Interviewer: The surface this nanobody covers is a largely hydrophobic patch of helices, strands and loops on a UspA domain protein from Salisediminibacterium.

The target is: MNIVPHYEDAILEVTVDGEFTDEEITRLEAHFKEMKAGHSQVKMLLVIDNIHVTLKGLIEDLKFDMKYWNDFDKIAVVSDKKSVEIVTRLSSVLPKLEMKHFTLSKVTDATSWLKE

The starting nanobody is: QVQLVESGGGLVQAGGSLRLSCAASGRLKGEVGYGWFRQAPGKERDIVAAITMISYLFYYADSVKGRFTISRDNAKNTVYLQMNSLKPEDTAVYYCNAAPEVSMAWDFPTSWGQGTQVTVSS

The two are predicted to dock like this:
């Protein structure tokens, strides 16, 4: 997992490039806390290409999501996987969080959307 | 509490396919993930597949990778498990559930539906 903080925009750029583990969630949490200390809300550019999720990684991600989902206002999910869908139902039950899906060829559009 | 109802099980020949459905009955409360689980007679309940709603992660147990696909239909508020290339060892009662279960200090998840029986004949 590669994490690039864009501090002035409050954007965490996260690229998942292989195994998704509990250690990588610990790294993500550290970057999130640093970003959150300087901003009221955090945005995420999540780029998923070829990923293998371990059971421990899944569990820690769910814990992170339950703890911090209210601290995000926009998440752009960039992936070519057909099973990834933008969840409009989350918008109805999570009114402060906007989520949008983009293909890998549309990363620039995803970045522009996060900054709106 | 959201109550999730499983359906779509049945008897199928080895190598066959089934699609299980998990429909929400009642008001959802910002669930951050959904999972499919299975329990064979005399065995513990095991996770089969899961999807996270914020990070868009997909998890599959090694025994089902490449054969099973979890998906979601936002319009129908339904989670699916597409099961292909079924084997006799996939025979089990299949359950779905959601995270978070707020009172889950001891078990995750803590409440379960009736499940749906999948039987794969050789």
């Amino acid at each position: 997992m590669n994490i690039v903080p864009h501090y002035e925009d409050a954007i965490l750029e996260v690229t998942v490039d292989g195994e998704f583990t509990d250690e990588e969630i610990t790294r993500l949490e550290a970057h999130f806390k640093e970003m959150k200390a300087g901003h009221s809300q955090v945005k995420m550019l999540l780029v998923i290409d070829n990923i293998h999720v371990t059971l421990k990684g899944l569990i820690e991600d769910l814990k992170f999501d339950m703890k911090y989902w209210n601290d995000f206002d926009k998440i752009a999910v960039v992936s070519d996987k057909k099973s990834v869908e933008i969840v409009t139902r989350l918008s109805s039950v999570l009114p402060k969080l906007e989520m949008k899906h983009f293909t890998l060829s549309k990363v620039t559009d995803a970045t522009s959307w996060l900054k709106e | 509490q959201v109550q999730l109802v499983e359906s779509g099980g049945g008897l199928v020949q080895a190598g066959g396919s089934l699609r299980l459905s998990c429909a929400a009955s009642g008001r959802l409360k910002g669930e951050v993930g959904y999972g499919w689980f299975r329990q064979a007679p005399g065995k513990e309940r095991d996770i089969v597949a899961a999807i996270t709603m914020i990070s868009y992660l997909f998890y599959y147990a090694d025994s089902v990778k490449g054969r099973f696909t979890i998906s979601r239909d936002n319009a129908k508020n339904t989670v699916y498990l597409q099961m292909n290339s079924l084997k006799p060892e996939d025979t089990a009662v299949y359950y779905c559930n959601a995270a978070p279960e707020v009172s889950m200090a001891w078990d995750f998840p803590t409440s379960w539906g009736q499940g749906t029986q999948v039987t794969v004949s050789s």

How do they meet?

Designer: Mostly through CDR2, whose hydrophobic side chains lie against the target while its Ser55 hydrogen-bonds to target Asp61 and Asp65. Numbering is sequential along each chain. Every structure and binding effect here is computed, not measured.

Interviewer: What does S55L do in CDR2?

Designer: Predicted binding is stronger, and this mutant becomes the working design. Binder position 55 gives up both hydrogen bonds, but leucine reaches target Phe20, Leu28, Met44 and Leu46 while still touching Asp61. Binder Thr52 also gains a hydrogen bond to that aspartate. Filling a hydrophobic pocket apparently outweighs the lost bonds.

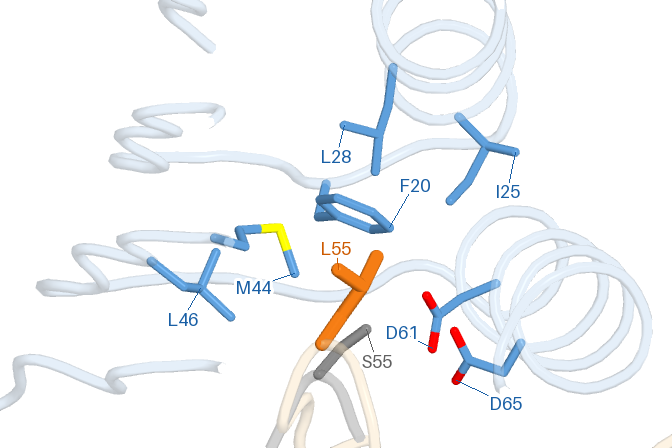
S55L, with the old side chain gray, the new one orange and target residues blue, including Phe20, Leu28, Met44, Leu46 and Asp61. Throughout, dashed lines are the polar contacts of just the one model drawn; some don't hold up in repeat predictions, and the text doesn't count them.

Interviewer: And V32Y in CDR1 with P100W in CDR3?

Designer: That mutant is a poorer predicted binder. Binder Val32 touches target Asp65, Met66 and Trp69; tyrosine loses Asp65 but hydrogen-bonds to Trp69. Binder Trp100, like the proline, only grazes the target. Contacts gained in CDR2 don't rescue the pair, and neither mutation can be blamed alone.

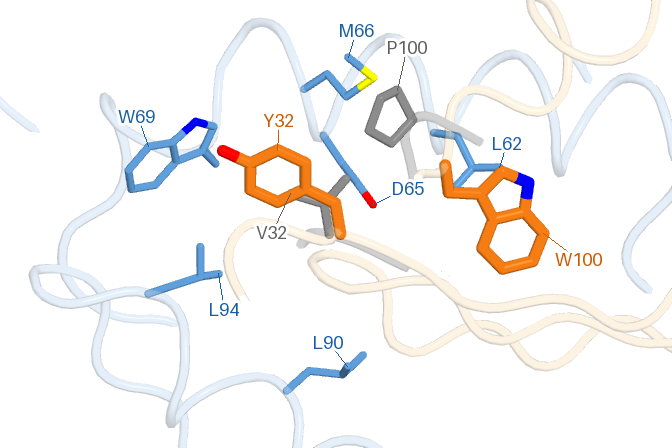
V32Y and P100W near target Leu62, Asp65, Met66 and Trp69.

Interviewer: What about Y59E in CDR2?

Designer: It comes out far behind in the prediction. Binder Tyr59 rests on target Thr54, Leu55 and Leu58, whereas with glutamate the nanobody cannot be placed reliably. A charge probably suits those leucines much less than an aromatic ring does.

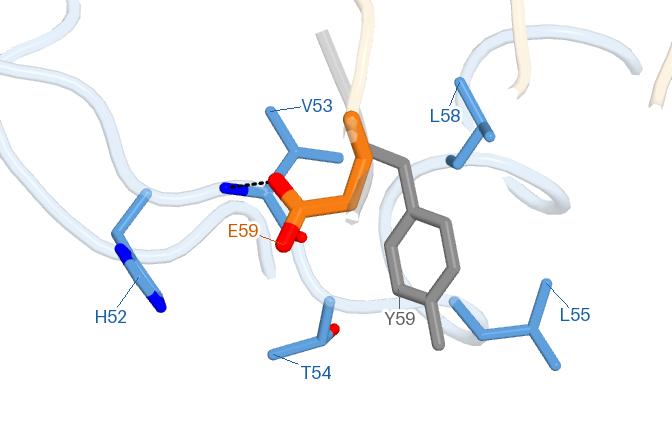
Y59E beside target Val53, Thr54, Leu55 and Leu58.

Interviewer: How does L28N in CDR1 fare?

Designer: Predicted binding is about the same, so leucine stays. Binder Leu28 only brushes target Val93, and asparagine brushes Ser92 and Val93, suggesting little is at stake.

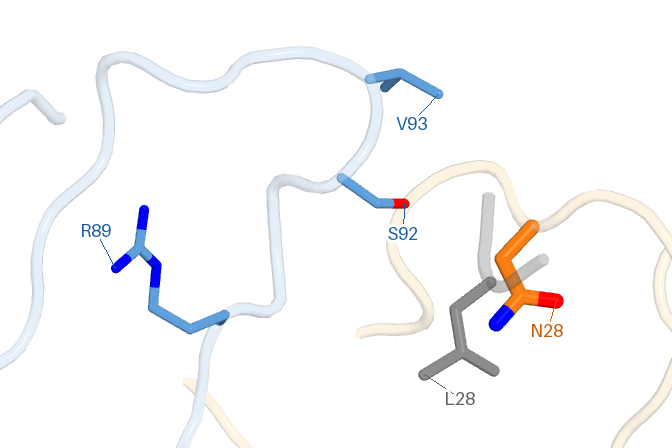
L28N near target Arg89, Ser92 and Val93.

Interviewer: And V32I together with P100S?

Designer: The pair is predicted to destabilize the complex. Binder Ile32 keeps target Asp65 and Met66 but trades Trp69 for Leu62, while position 100 still skims Met66. Binder Tyr56 gains a hydrogen bond to the backbone of target Val87. Losing the Trp69 contact or proline's rigidity might matter, but the effects aren't separable.

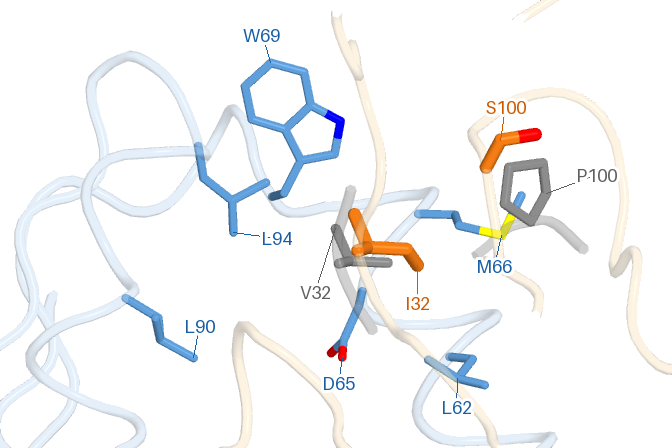
V32I and P100S with target Leu62, Asp65, Met66 and Trp69.

Interviewer: What happens with I54S and L57F, both in CDR2?

Designer: Predicted binding is far weaker, with no dependable pose. In the working design, Ile54 contacts target Asp65, Trp69, Phe72 and Ile75, and Leu57 contacts target Phe20, Val53 and Asp61. Serine may leave a cavity, or phenylalanine may crowd its site.

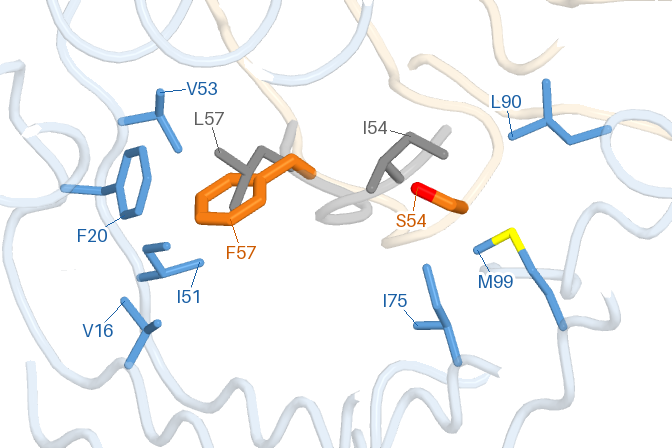
I54S and L57F laid onto the earlier design's pose, with target residues including Phe20, Val53 and Ile75.

Interviewer: What about E31T in CDR1?

Designer: This is a better predicted binder and becomes the working design. Binder Glu31 has no lasting contact, whereas threonine sits against target Val93, and binder Lys29 now meets target Trp69. A short, uncharged side chain with a methyl group plausibly suits the valine better.

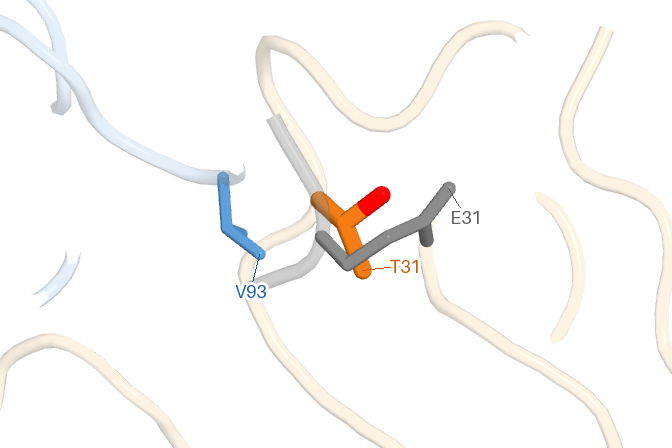
E31T beside target Val93.

Interviewer: With that in place, what does L28A do?

Designer: The prediction is essentially unchanged, and the mutation isn't kept. Binder Leu28 now lies against target Ser92 and Val93, which alanine scarcely reaches, so that packing seems dispensable.

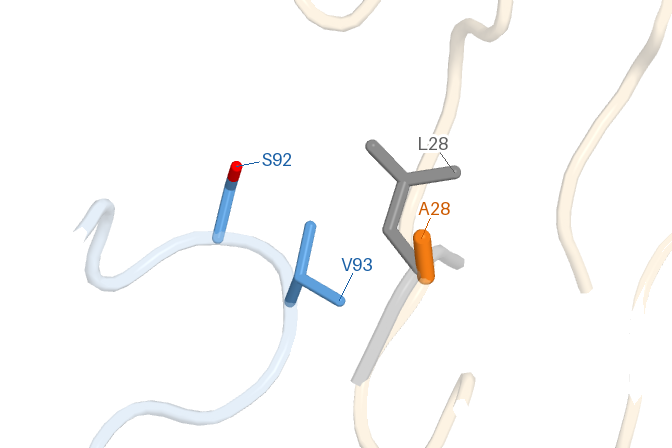
L28A with target Ser92 and Val93.

Interviewer: And G33Y, further along CDR1?

Designer: It is predicted to destabilize the complex greatly. Tyrosine presses on target Leu62, which glycine hardly touches, and binder Ile51 gains target Val87. But binder Leu28 loses target Val93, Lys29 loses target Trp69, and Gly30 loses its backbone hydrogen bond with target Val93. The added bulk probably displaces the loop.

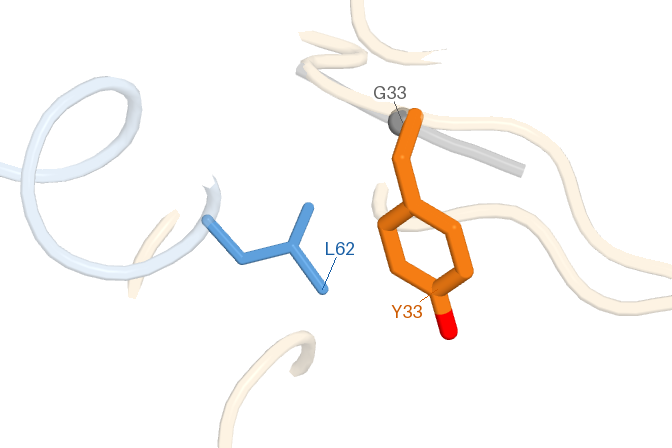
G33Y beside target Leu62.

Interviewer: How about V102P in CDR3?

Designer: It comes out level in the prediction, and valine stays. Neither side chain makes a persistent contact with the target.

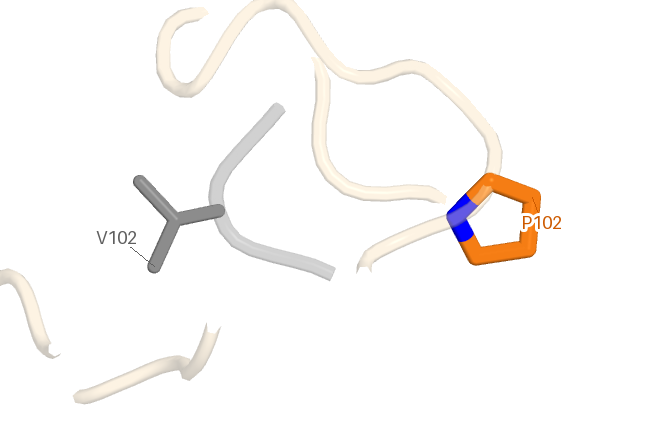
V102P, with the old binder laid onto the new pose and no target residue near enough to draw.

Interviewer: What does Y59A do?

Designer: It makes a far poorer predicted binder. Binder Tyr59 covers target Val53, Thr54, Leu55 and Leu58, and the alanine mutant has no trustworthy pose. Since alanine and glutamate both fare badly, losing the ring is a likelier explanation than charge alone.

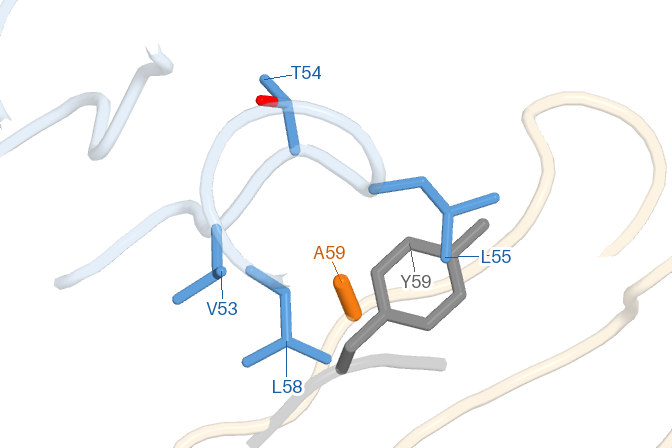
Y59A near target Val53, Thr54, Leu55 and Leu58.

Interviewer: And L28M?

Designer: Predicted binding holds about steady, so leucine remains. Methionine touches target Ser92 and Val93 more lightly than leucine does, again suggesting a tolerant position.

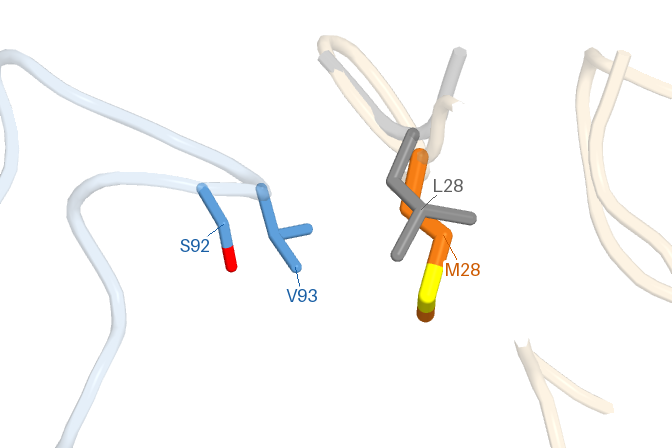
L28M beside target Ser92 and Val93.

Interviewer: What about Y59R combined with S103Y in CDR3?

Designer: Predicted binding is much weaker. The mutant has no reliable placement, whereas binder Tyr59 lies on target Val53, Thr54, Leu55 and Leu58. Binder Ser103 has no steady contact to lose. The other mutants at 59 make Y59R the suspect, though S103Y could contribute.

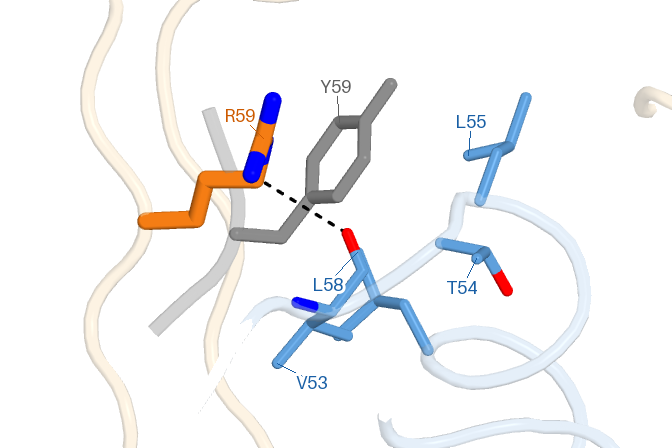
Y59R with target Val53, Thr54, Leu55 and Leu58.

Interviewer: How does Y34F in CDR1 fare?

Designer: It roughly ties in the prediction and isn't carried forward. Binder Tyr34 just grazes target Val93 and phenylalanine makes no regular contact, so the hydroxyl appears to add little.

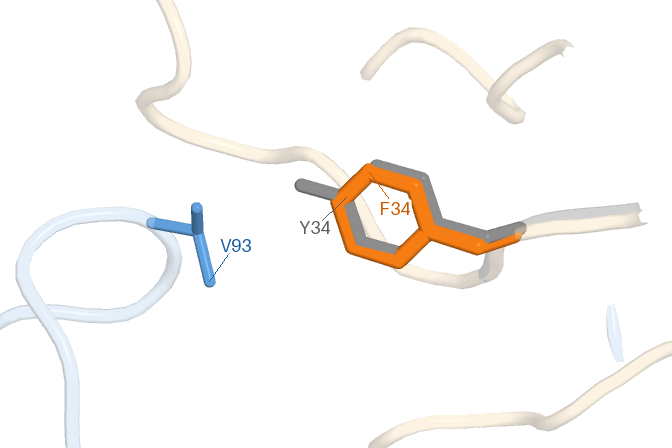
Y34F near target Val93.

Interviewer: And I54W?

Designer: That mutant falls far behind in the prediction. Binder Ile54 fits against target Asp65, Trp69 and Phe72, but with tryptophan no convincing pose emerges. The double ring is probably too large for that space.

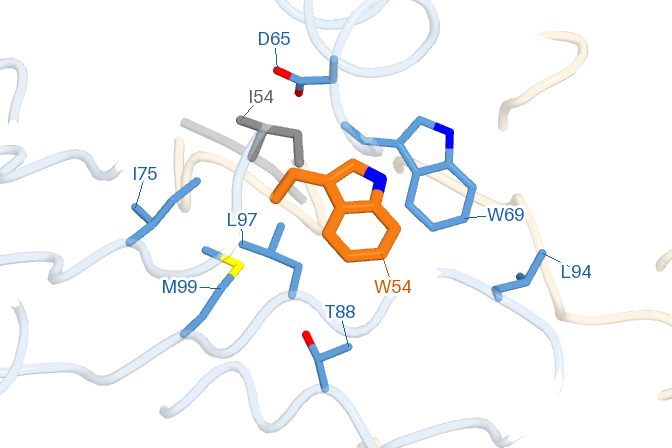
I54W among target residues including Asp65, Trp69 and Ile75.

Interviewer: What about M53W in CDR2 with F108R in CDR3?

Designer: Together they are predicted to stabilize the complex, and both enter the working design. Binder Met53 touches target Leu90, while tryptophan spans Leu90 and Leu94. Binder position 108 has no steady contact before or after. Broader hydrophobic coverage is a plausible reason, but neither mutation appears alone, so the credit stays with the pair.

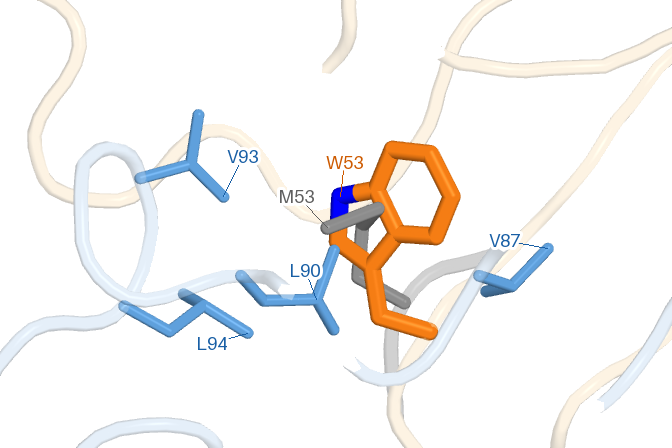
M53W near target Val87, Leu90, Val93 and Leu94.

Interviewer: Which design is best overall?

Designer: The one carrying E31T, M53W, S55L and F108R. It is a far better predicted binder than the start, with a confidently modelled interface.

Its sequence is: QVQLVESGGGLVQAGGSLRLSCAASGRLKGTVGYGWFRQAPGKERDIVAAITWILYLFYYADSVKGRFTISRDNAKNTVYLQMNSLKPEDTAVYYCNAAPEVSMAWDRPTSWGQGTQVTVSS

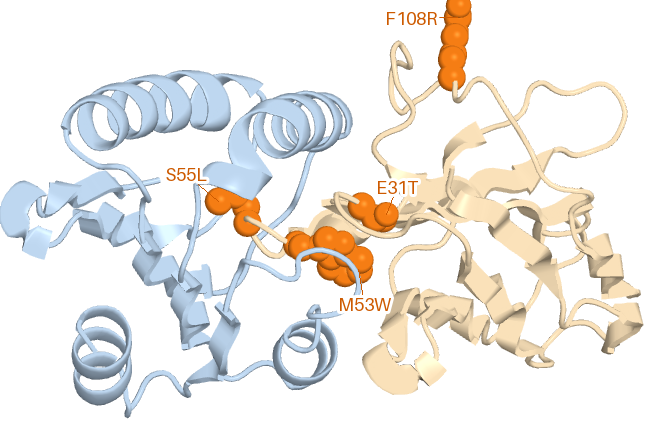
The whole final complex, with the target pale blue, the binder pale orange and the side chains that differ from the start as orange spheres.

Interviewer: What does this target want from a binder?

Designer: The predictions favor a hydrophobic CDR2 with side chains sized to their sites. That means leucine at 55 for the pocket around target Phe20 and Met44, isoleucine at 54 beside target Trp69 and Phe72, and tyrosine at 59 over target Leu55 and Leu58. Binder Leu57 adds packing, and Thr52 supplies a hydrogen bond to target Asp61. Tryptophan at 53, covering target Leu90 and Leu94, is favored in company with binder Arg108.

In CDR1, they favor threonine at 31 against target Val93 and glycine at 33, which seems to let binder Gly30 keep its backbone hydrogen bond. Binder positions 28, 34 and 102 tolerate the mutations tried without benefiting.

They disfavor removing the ring at binder position 59, putting a large aromatic at 33 or 54, and the paired changes at 32 and 100 or at 54 and 57. A new contact is no guarantee of stronger predicted binding, especially when it costs the loop contacts already in place.